Student: The target is an ArsR-family DNA-binding transcriptional regulator from Euryarchaeota: MVERPRNDPDLDAIFGALAHPTRRELIEQLAGGPESVGELAEPHDMSLAAVSKHLQVLEDAGLIEVEKDGRVRRCHLEAAPLSDAFGWLTQYRVFWEDRFDALADHLEDDQNDRSRDD

The starting design is a 73-residue minibinder: SAAARRRKRAIVLASKDNLRRLFERLERILERMKRVKGRDDREYRRLGVEAVRTKQAMIDGLEEFPRRLAAVR

Predicted structure:
């Protein structure tokens, strides 16, 4: 039975947040340490408002934490949800290996093995 | 043709090998993250970014795979 995990990372939100290249670039910027919203916006050809919307998606997914220091919003990367989500992803390794092996077996060319002609 | 099937099979096996290497890399990244968590925050964040890059490489390979297979003549 599949439930919506309340105490675990929200996998849909995390993978959804990572689906956009701009959001991945923002995460890369934050690896070096906290940055203000203005600093994060500088290398992007986007309005400050547009960058802020991307940061909201990241915050909603738990991938950043935003601290208000007076007038400045400072973003911190939260890497623990990445560790949790990608730990989940590694469980599919065997599934994919099995699928590729099955396809490779199907593509083996041997005239004596014509029983595979379905 | 037999040649086309052999070329397709080579692509399948290469894609499997690439995906296996990326999963192995991801597992190593995650293990290192567990060891540095709470001890080295900068390295923890750096490893998180490497995990994102590794995951994206997996997606890119999986998206490219059917196109490579279909292009074989």
């Amino acid at each position: 039975m599949v439930e919506r995990p309340r105490n675990d990372p929200d996998l849909d939100a995390i993978f959804g947040a990572l689906a956009h290249p701009t959001r991945r670039e923002l995460i890369e910027q934050l690896a070096g340490g906290p940055e203000s919203v203005g600093e994060l916006a500088e290398p992007h050809d986007m309005s400050l408002a547009a960058v802020s919307k991307h940061l909201q998606v990241l915050e909603d997914a738990g991938l950043i934490e935003v601290e208000k220091d007076g007038r400045v919003r400072r973003c911190h990367l939260e890497a623990a949800p990445l560790s949790d989500a990608f730990g989940w992803l590694t469980q599919y390794r065997v599934f994919w290996e099995d699928r590729f092996d099955a396809l490779a077996d199907h593509l083996e060319d041997d005239q004596n093995d014509r029983s595979r002609d379905d | 043709s037999a040649a086309a099937r052999r070329r397709k099979r080579a692509i399948v096996l290469a894609s499997k090998d690439n995906l296996r290497r990326l999963f192995e890399r991801l597992e190593r990244i995650l293990e290192r993250m567990k060891r540095v968590k709470g001890r080295d925050d900068r390295e923890y964040r750096r490893l998180g970014v490497e995990a994102v890059r590794t995951k994206q490489a997996m997606i890119d390979g999986l998206e490219e795979f059917p196109r490579r297979l279909a292009a074989v003549r």

How does it sit?

Tutor: Its first helix lies along target residues from Ala79 to Leu107. Its second also reaches the target's Leu18, Arg24 and Glu28. Mutations are always in the binder, and residues numbered above 73 are always the target's. All structures and binding effects here come from computer models, not measurements.

Student: With that as our template, round one is Lys8Val+Lys16Trp+Arg45Met. Lys8 touches Leu107, Lys16 salt-bridges Asp101, and Arg45 hydrogen-bonds to target Ala31's backbone. Does the binder stick better?

Tutor: No, predicted binding is far worse, with no reliable pose. Lost polar contacts may matter, but no single mutation can be blamed.

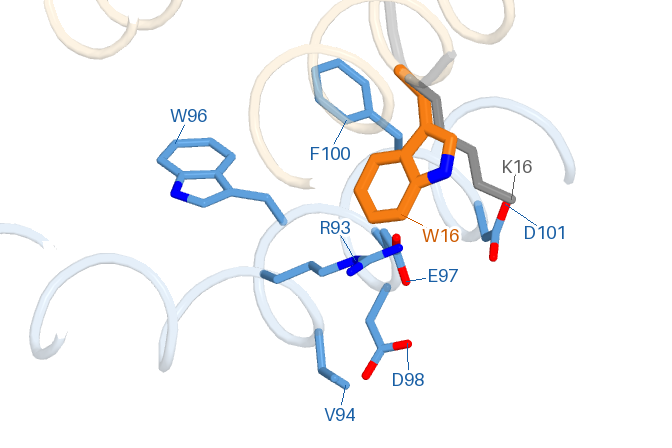
Lys16Trp is overlaid on the earlier pose near Glu97, Phe100 and Asp101, with the old side chain gray, the new orange and target residues blue. Here and below, any dashes link polar atoms that lie close in one sampled model; a bond that most other predictions lack is treated as absent in the text.

Student: Glu27 touches Thr90 and salt-bridges Arg93. Does Glu27Thr strengthen, weaken or preserve binding?

Tutor: It weakens it greatly, by this estimate, leaving the placement uncertain. Short, neutral threonine probably cannot replace the charge pairing.

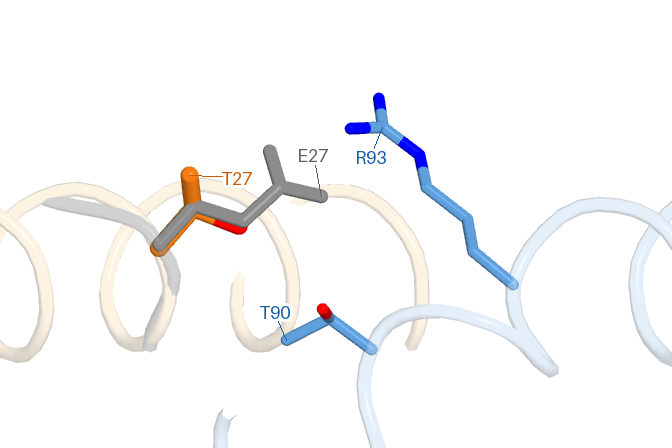
Glu27Thr is overlaid on the earlier pose beside Thr90 and Arg93.

Student: Phe65 rests against Phe100 and Leu103. Does Phe65Leu gain or lose affinity?

Tutor: It loses much of its predicted affinity, and no trustworthy pose emerges. Leucine may cover this hydrophobic patch less well than a ring.

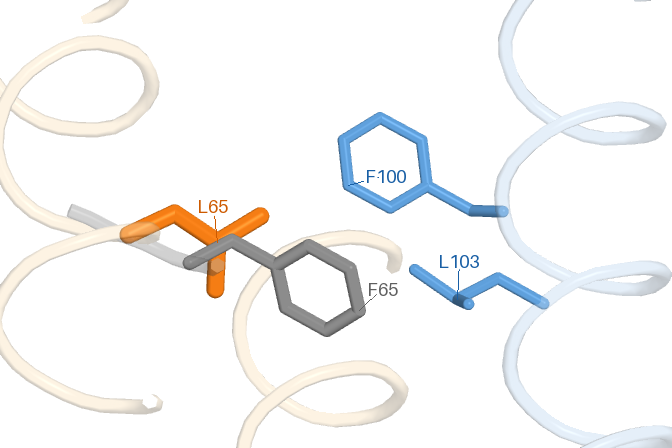
Phe65Leu is shown with Phe100 and Leu103.

Student: Ala51 touches Phe86. How would you categorise Ala51Ser?

Tutor: Strongly affinity-reducing in the model, with no settled pose. A hydroxyl is probably costly to bury against that ring.

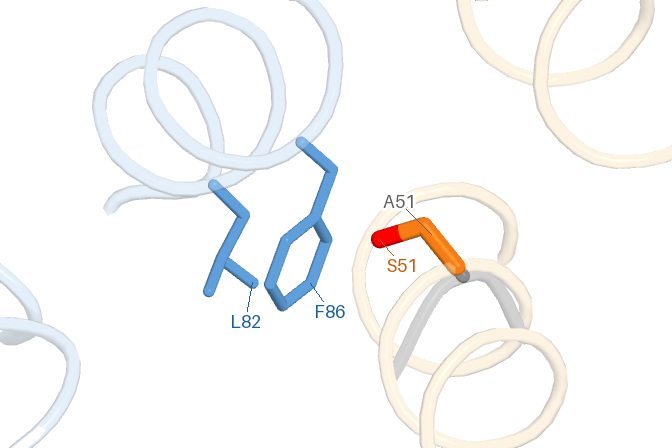
Ala51Ser is shown with Leu82 and Phe86.

Student: Tyr44 sits against Ala79 and Ala80. Does Tyr44Phe raise, lower or preserve binding?

Tutor: It raises predicted binding and becomes the template. Phenylalanine touches both alanines too, so this nonpolar spot seemingly prefers the ring without its hydroxyl.

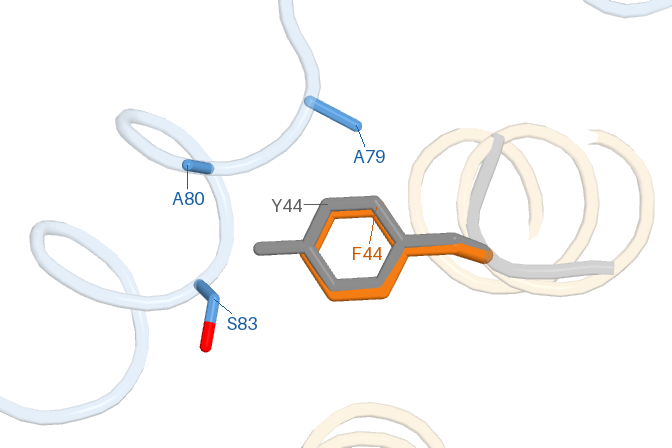
Tyr44Phe is shown with Ala79, Ala80 and Ser83.

Student: Arg6 has no steady target contact. Does Arg6Glu help?

Tutor: No, predicted binding stays roughly level, and the template stands. Glutamate only grazes Gln111, probably too peripheral to matter.

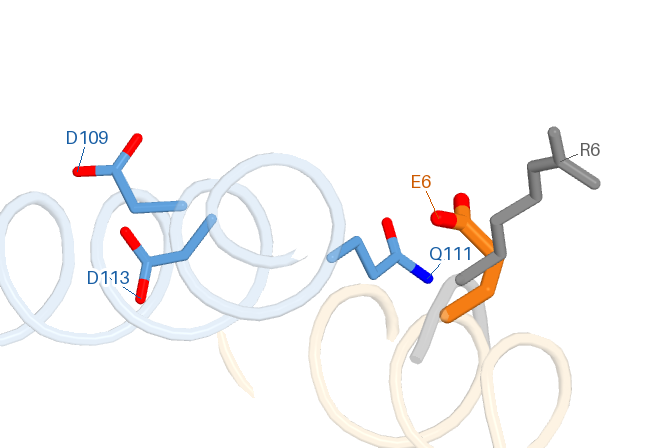
Arg6Glu is shown with Asp109, Gln111 and Asp113.

Student: Leu19 contacts Trp96 and Phe100. What is your estimate for Leu19Val?

Tutor: Predicted binding is preserved, though the mutation is not adopted. Valine loses Trp96 but keeps Phe100, which apparently suffices.

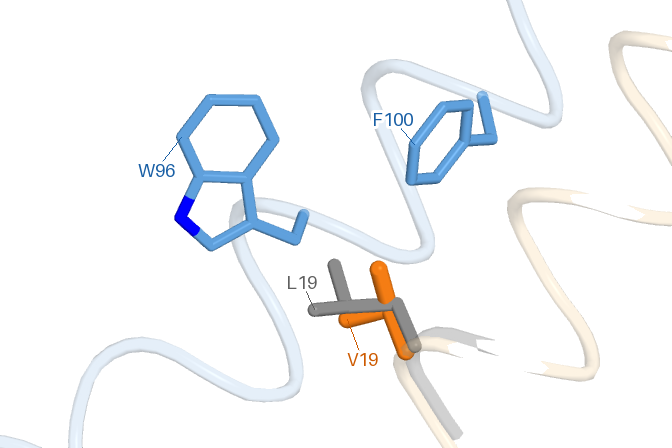
Leu19Val is shown with Trp96 and Phe100.

Student: Round eight, Lys16Arg+Glu27Arg+Ala51Gln, changes the partners of Asp101, Arg93 and Phe86 respectively. Gain or loss?

Tutor: A large predicted loss, without a dependable pose. Arginine at 27 may repel Arg93 and glutamine may crowd Phe86, but their effects cannot be separated.

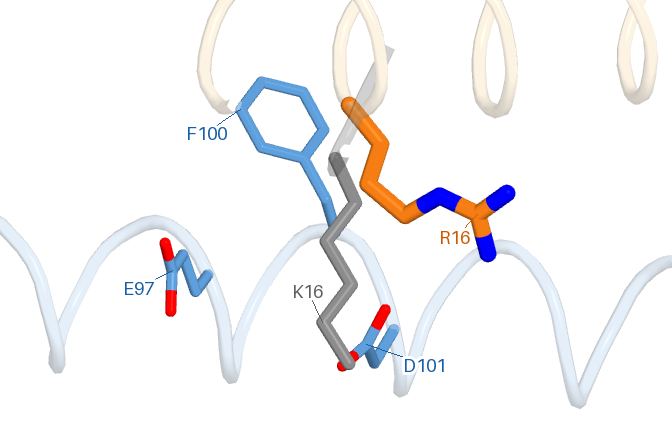
Lys16Arg is shown with Glu97, Phe100 and Asp101.

Student: How would you classify Glu27Gly+Arg42Lys+Phe65Val? Glu27 pairs with Arg93, Arg42 hydrogen-bonds to target Gly32's backbone, and Phe65 meets Phe100.

Tutor: Sharply affinity-reducing in the model, which cannot place it confidently. Positions 27 and 65 each look sensitive alone, so either could contribute.

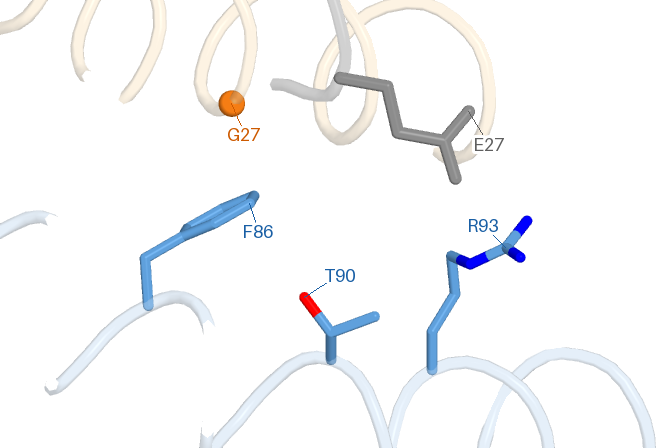
Glu27Gly is shown with Phe86, Thr90 and Arg93.

Student: Binder Glu24 also salt-bridges Arg93. Does Glu24Met raise or lower binding?

Tutor: It lowers predicted binding greatly, and the pose is unresolved. Arg93 seems to favor having both glutamates nearby.

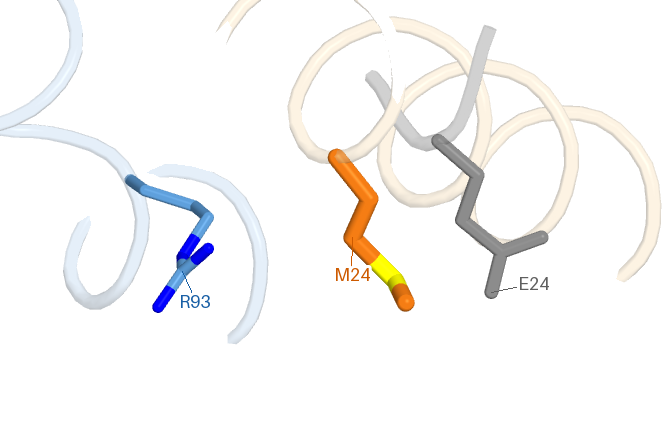
Glu24Met is shown with Arg93.

Student: Leu62 leans on Trp96 and Phe100. Does Leu62Ala stick better?

Tutor: No, predicted binding is worse. Alanine makes no steady contact, presumably being too short to reach those rings.

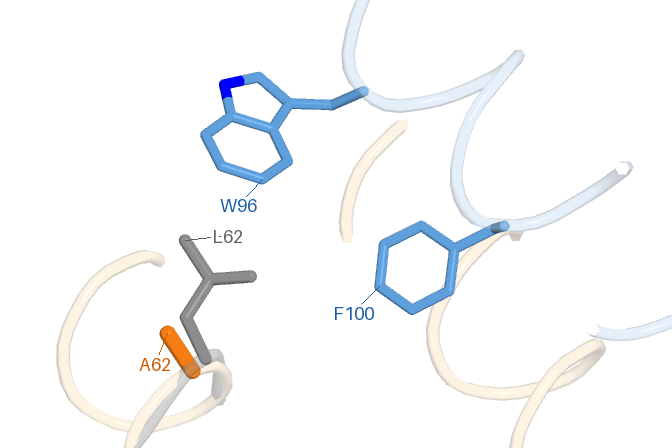
Leu62Ala is shown with Trp96 and Phe100.

Student: Lys55 touches the target's Leu18, Phe86 and Leu89, close to its Arg24. Does Lys55Tyr strengthen or weaken binding?

Tutor: It strengthens it, by this estimate, and joins Phe44 in the template. Tyrosine contacts the target's Phe15, Phe86 and Leu89. Removing a positive charge from a greasy patch near an arginine plausibly helps.

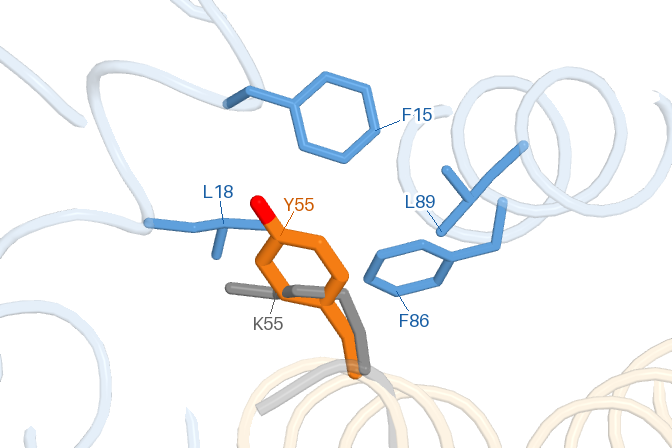
Lys55Tyr is shown with target Phe15, Leu18, Phe86 and Leu89.

Student: Ser15Ala+Phe44Tyr+Tyr55Leu changes both adopted residues, plus a serine touching Phe100. Is affinity gained or lost?

Tutor: Predicted affinity is lost. Positions 15 and 44 keep their contacts, Leu55 meets target Leu18 and Phe86, and binder Leu62 loses both its rings. Restoring the hydroxyl at 44 may contribute, but this round isolates nothing.

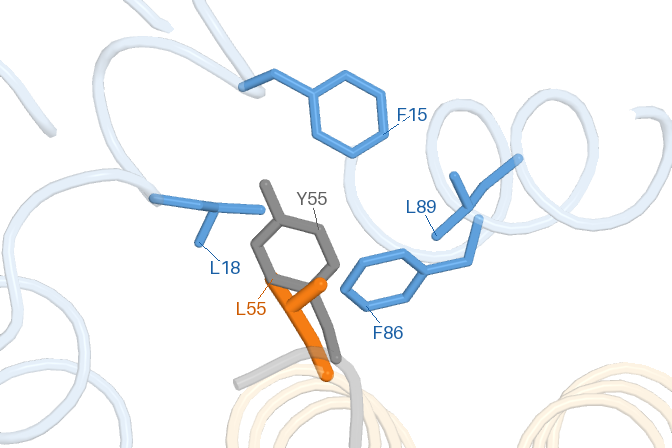
Tyr55Leu is shown with target Phe15, Leu18, Phe86 and Leu89.

Student: Binder Arg32 has no regular target partner. Which category fits Arg32Glu?

Tutor: Affinity-neutral in the model, so the template stays. Glutamate finds no partner either, which probably explains the tolerance.

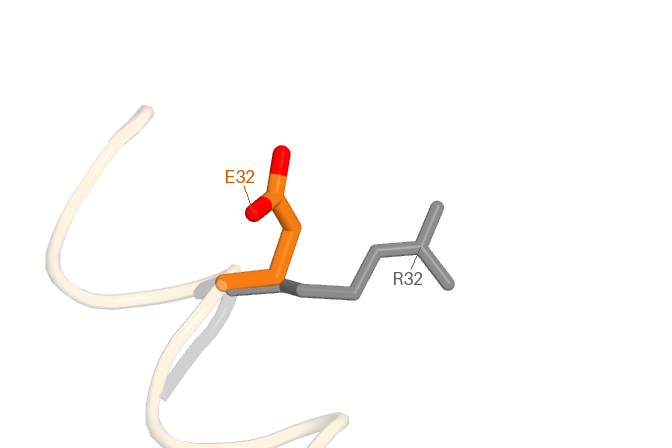
Arg32Glu is shown with no target residue close enough to draw.

Student: Gln56 touches and hydrogen-bonds to target Arg24. What does Gln56His do to binding?

Tutor: It preserves predicted binding and is not kept. Histidine retains those contacts and adds a hydrogen bond to target Leu18's backbone. The contacts do not explain why no gain follows.

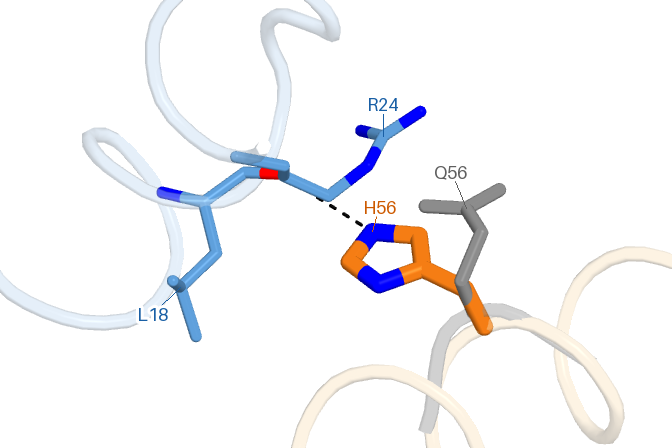
Gln56His is shown with target Leu18 and Arg24.

Student: Leu26 lies against Phe86 and Thr90. Does Leu26Ala improve binding?

Tutor: No, it worsens predicted binding. Alanine just brushes Thr90, and binder Val52 also loses Phe86, suggesting looser packing around that ring.

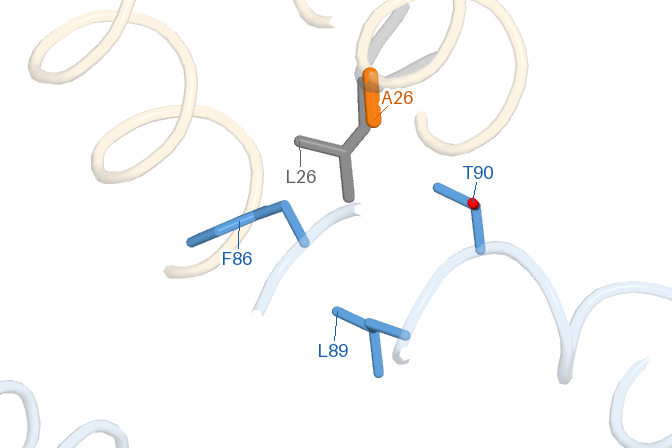
Leu26Ala is shown with Phe86, Leu89 and Thr90.

Student: Tyr55 contacts the target's Phe15, Phe86 and Leu89. What do you expect from Tyr55Asn?

Tutor: Binding is preserved, by this estimate, and tyrosine stays. Asparagine touches only Phe86, so the earlier gain may owe more to losing lysine's charge than to adding a ring.

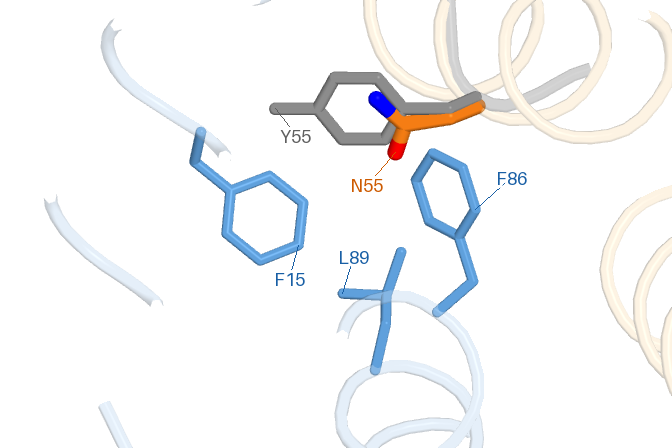
Tyr55Asn is shown with target Phe15, Phe86 and Leu89.

Student: Does Lys37Glu+Gly48Ala+Pro66Gly gain or lose affinity? Lys37, in the loop, grazes Ala80. In the second helix, Gly48 brushes Ala79 and Leu82, while Pro66 has no steady contact.

Tutor: It gains predicted affinity and becomes the template. Contacts at these positions are unchanged and do not explain why. Alanine at 48 or removing the proline might steady the helix, but none of the three earns individual credit.

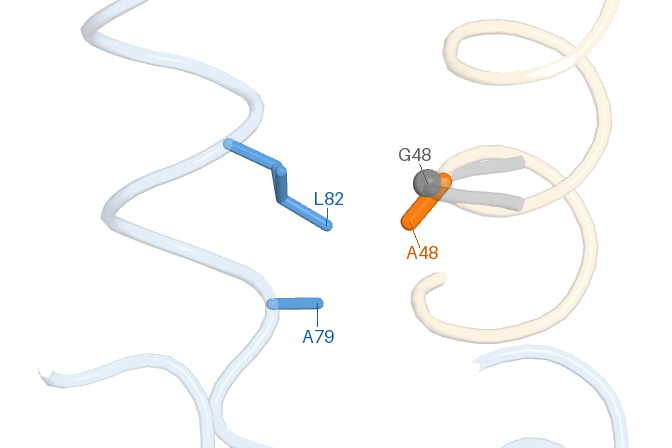
Gly48Ala is shown with Ala79 and Leu82.

Student: Which design is best overall?

Tutor: The one carrying Lys37Glu+Tyr44Phe+Gly48Ala+Lys55Tyr+Pro66Gly, which has a confidently modelled interface and is predicted to bind far better than the start: SAAARRRKRAIVLASKDNLRRLFERLERILERMKRVEGRDDREFRRLAVEAVRTYQAMIDGLEEFGRRLAAVR

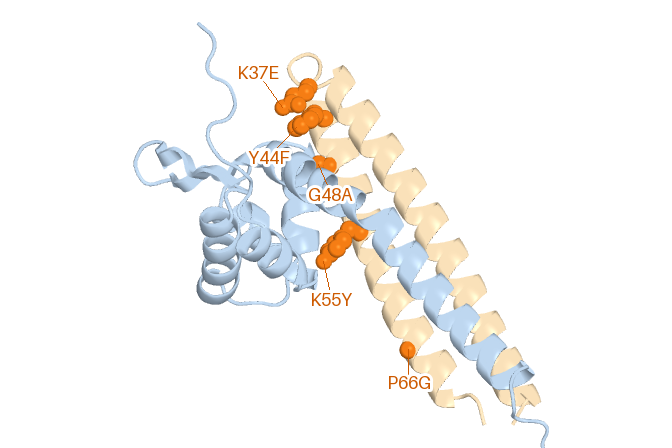
The final complex shows the target pale blue, the binder pale orange and side chains differing from the start as orange spheres.

Student: What does this target want from a binder?

Tutor: The predictions favor hydrophobic cover for its aromatic residues: binder Leu26 and a small, nonpolar Ala51 against Phe86, and bulky Leu62 and aromatic Phe65 against Phe100. They favor glutamates at binder positions 24 and 27 near Arg93, phenylalanine over tyrosine at 44, and uncharged tyrosine or asparagine at 55. Positions 6, 19, 32 and 56 tolerate the substitutions tried. The predictions argue against removing either glutamate, shrinking the side chains at 26, 62 or 65, adding hydroxyls at 44 or 51, or placing a positive charge at 55 beside the target's Arg24.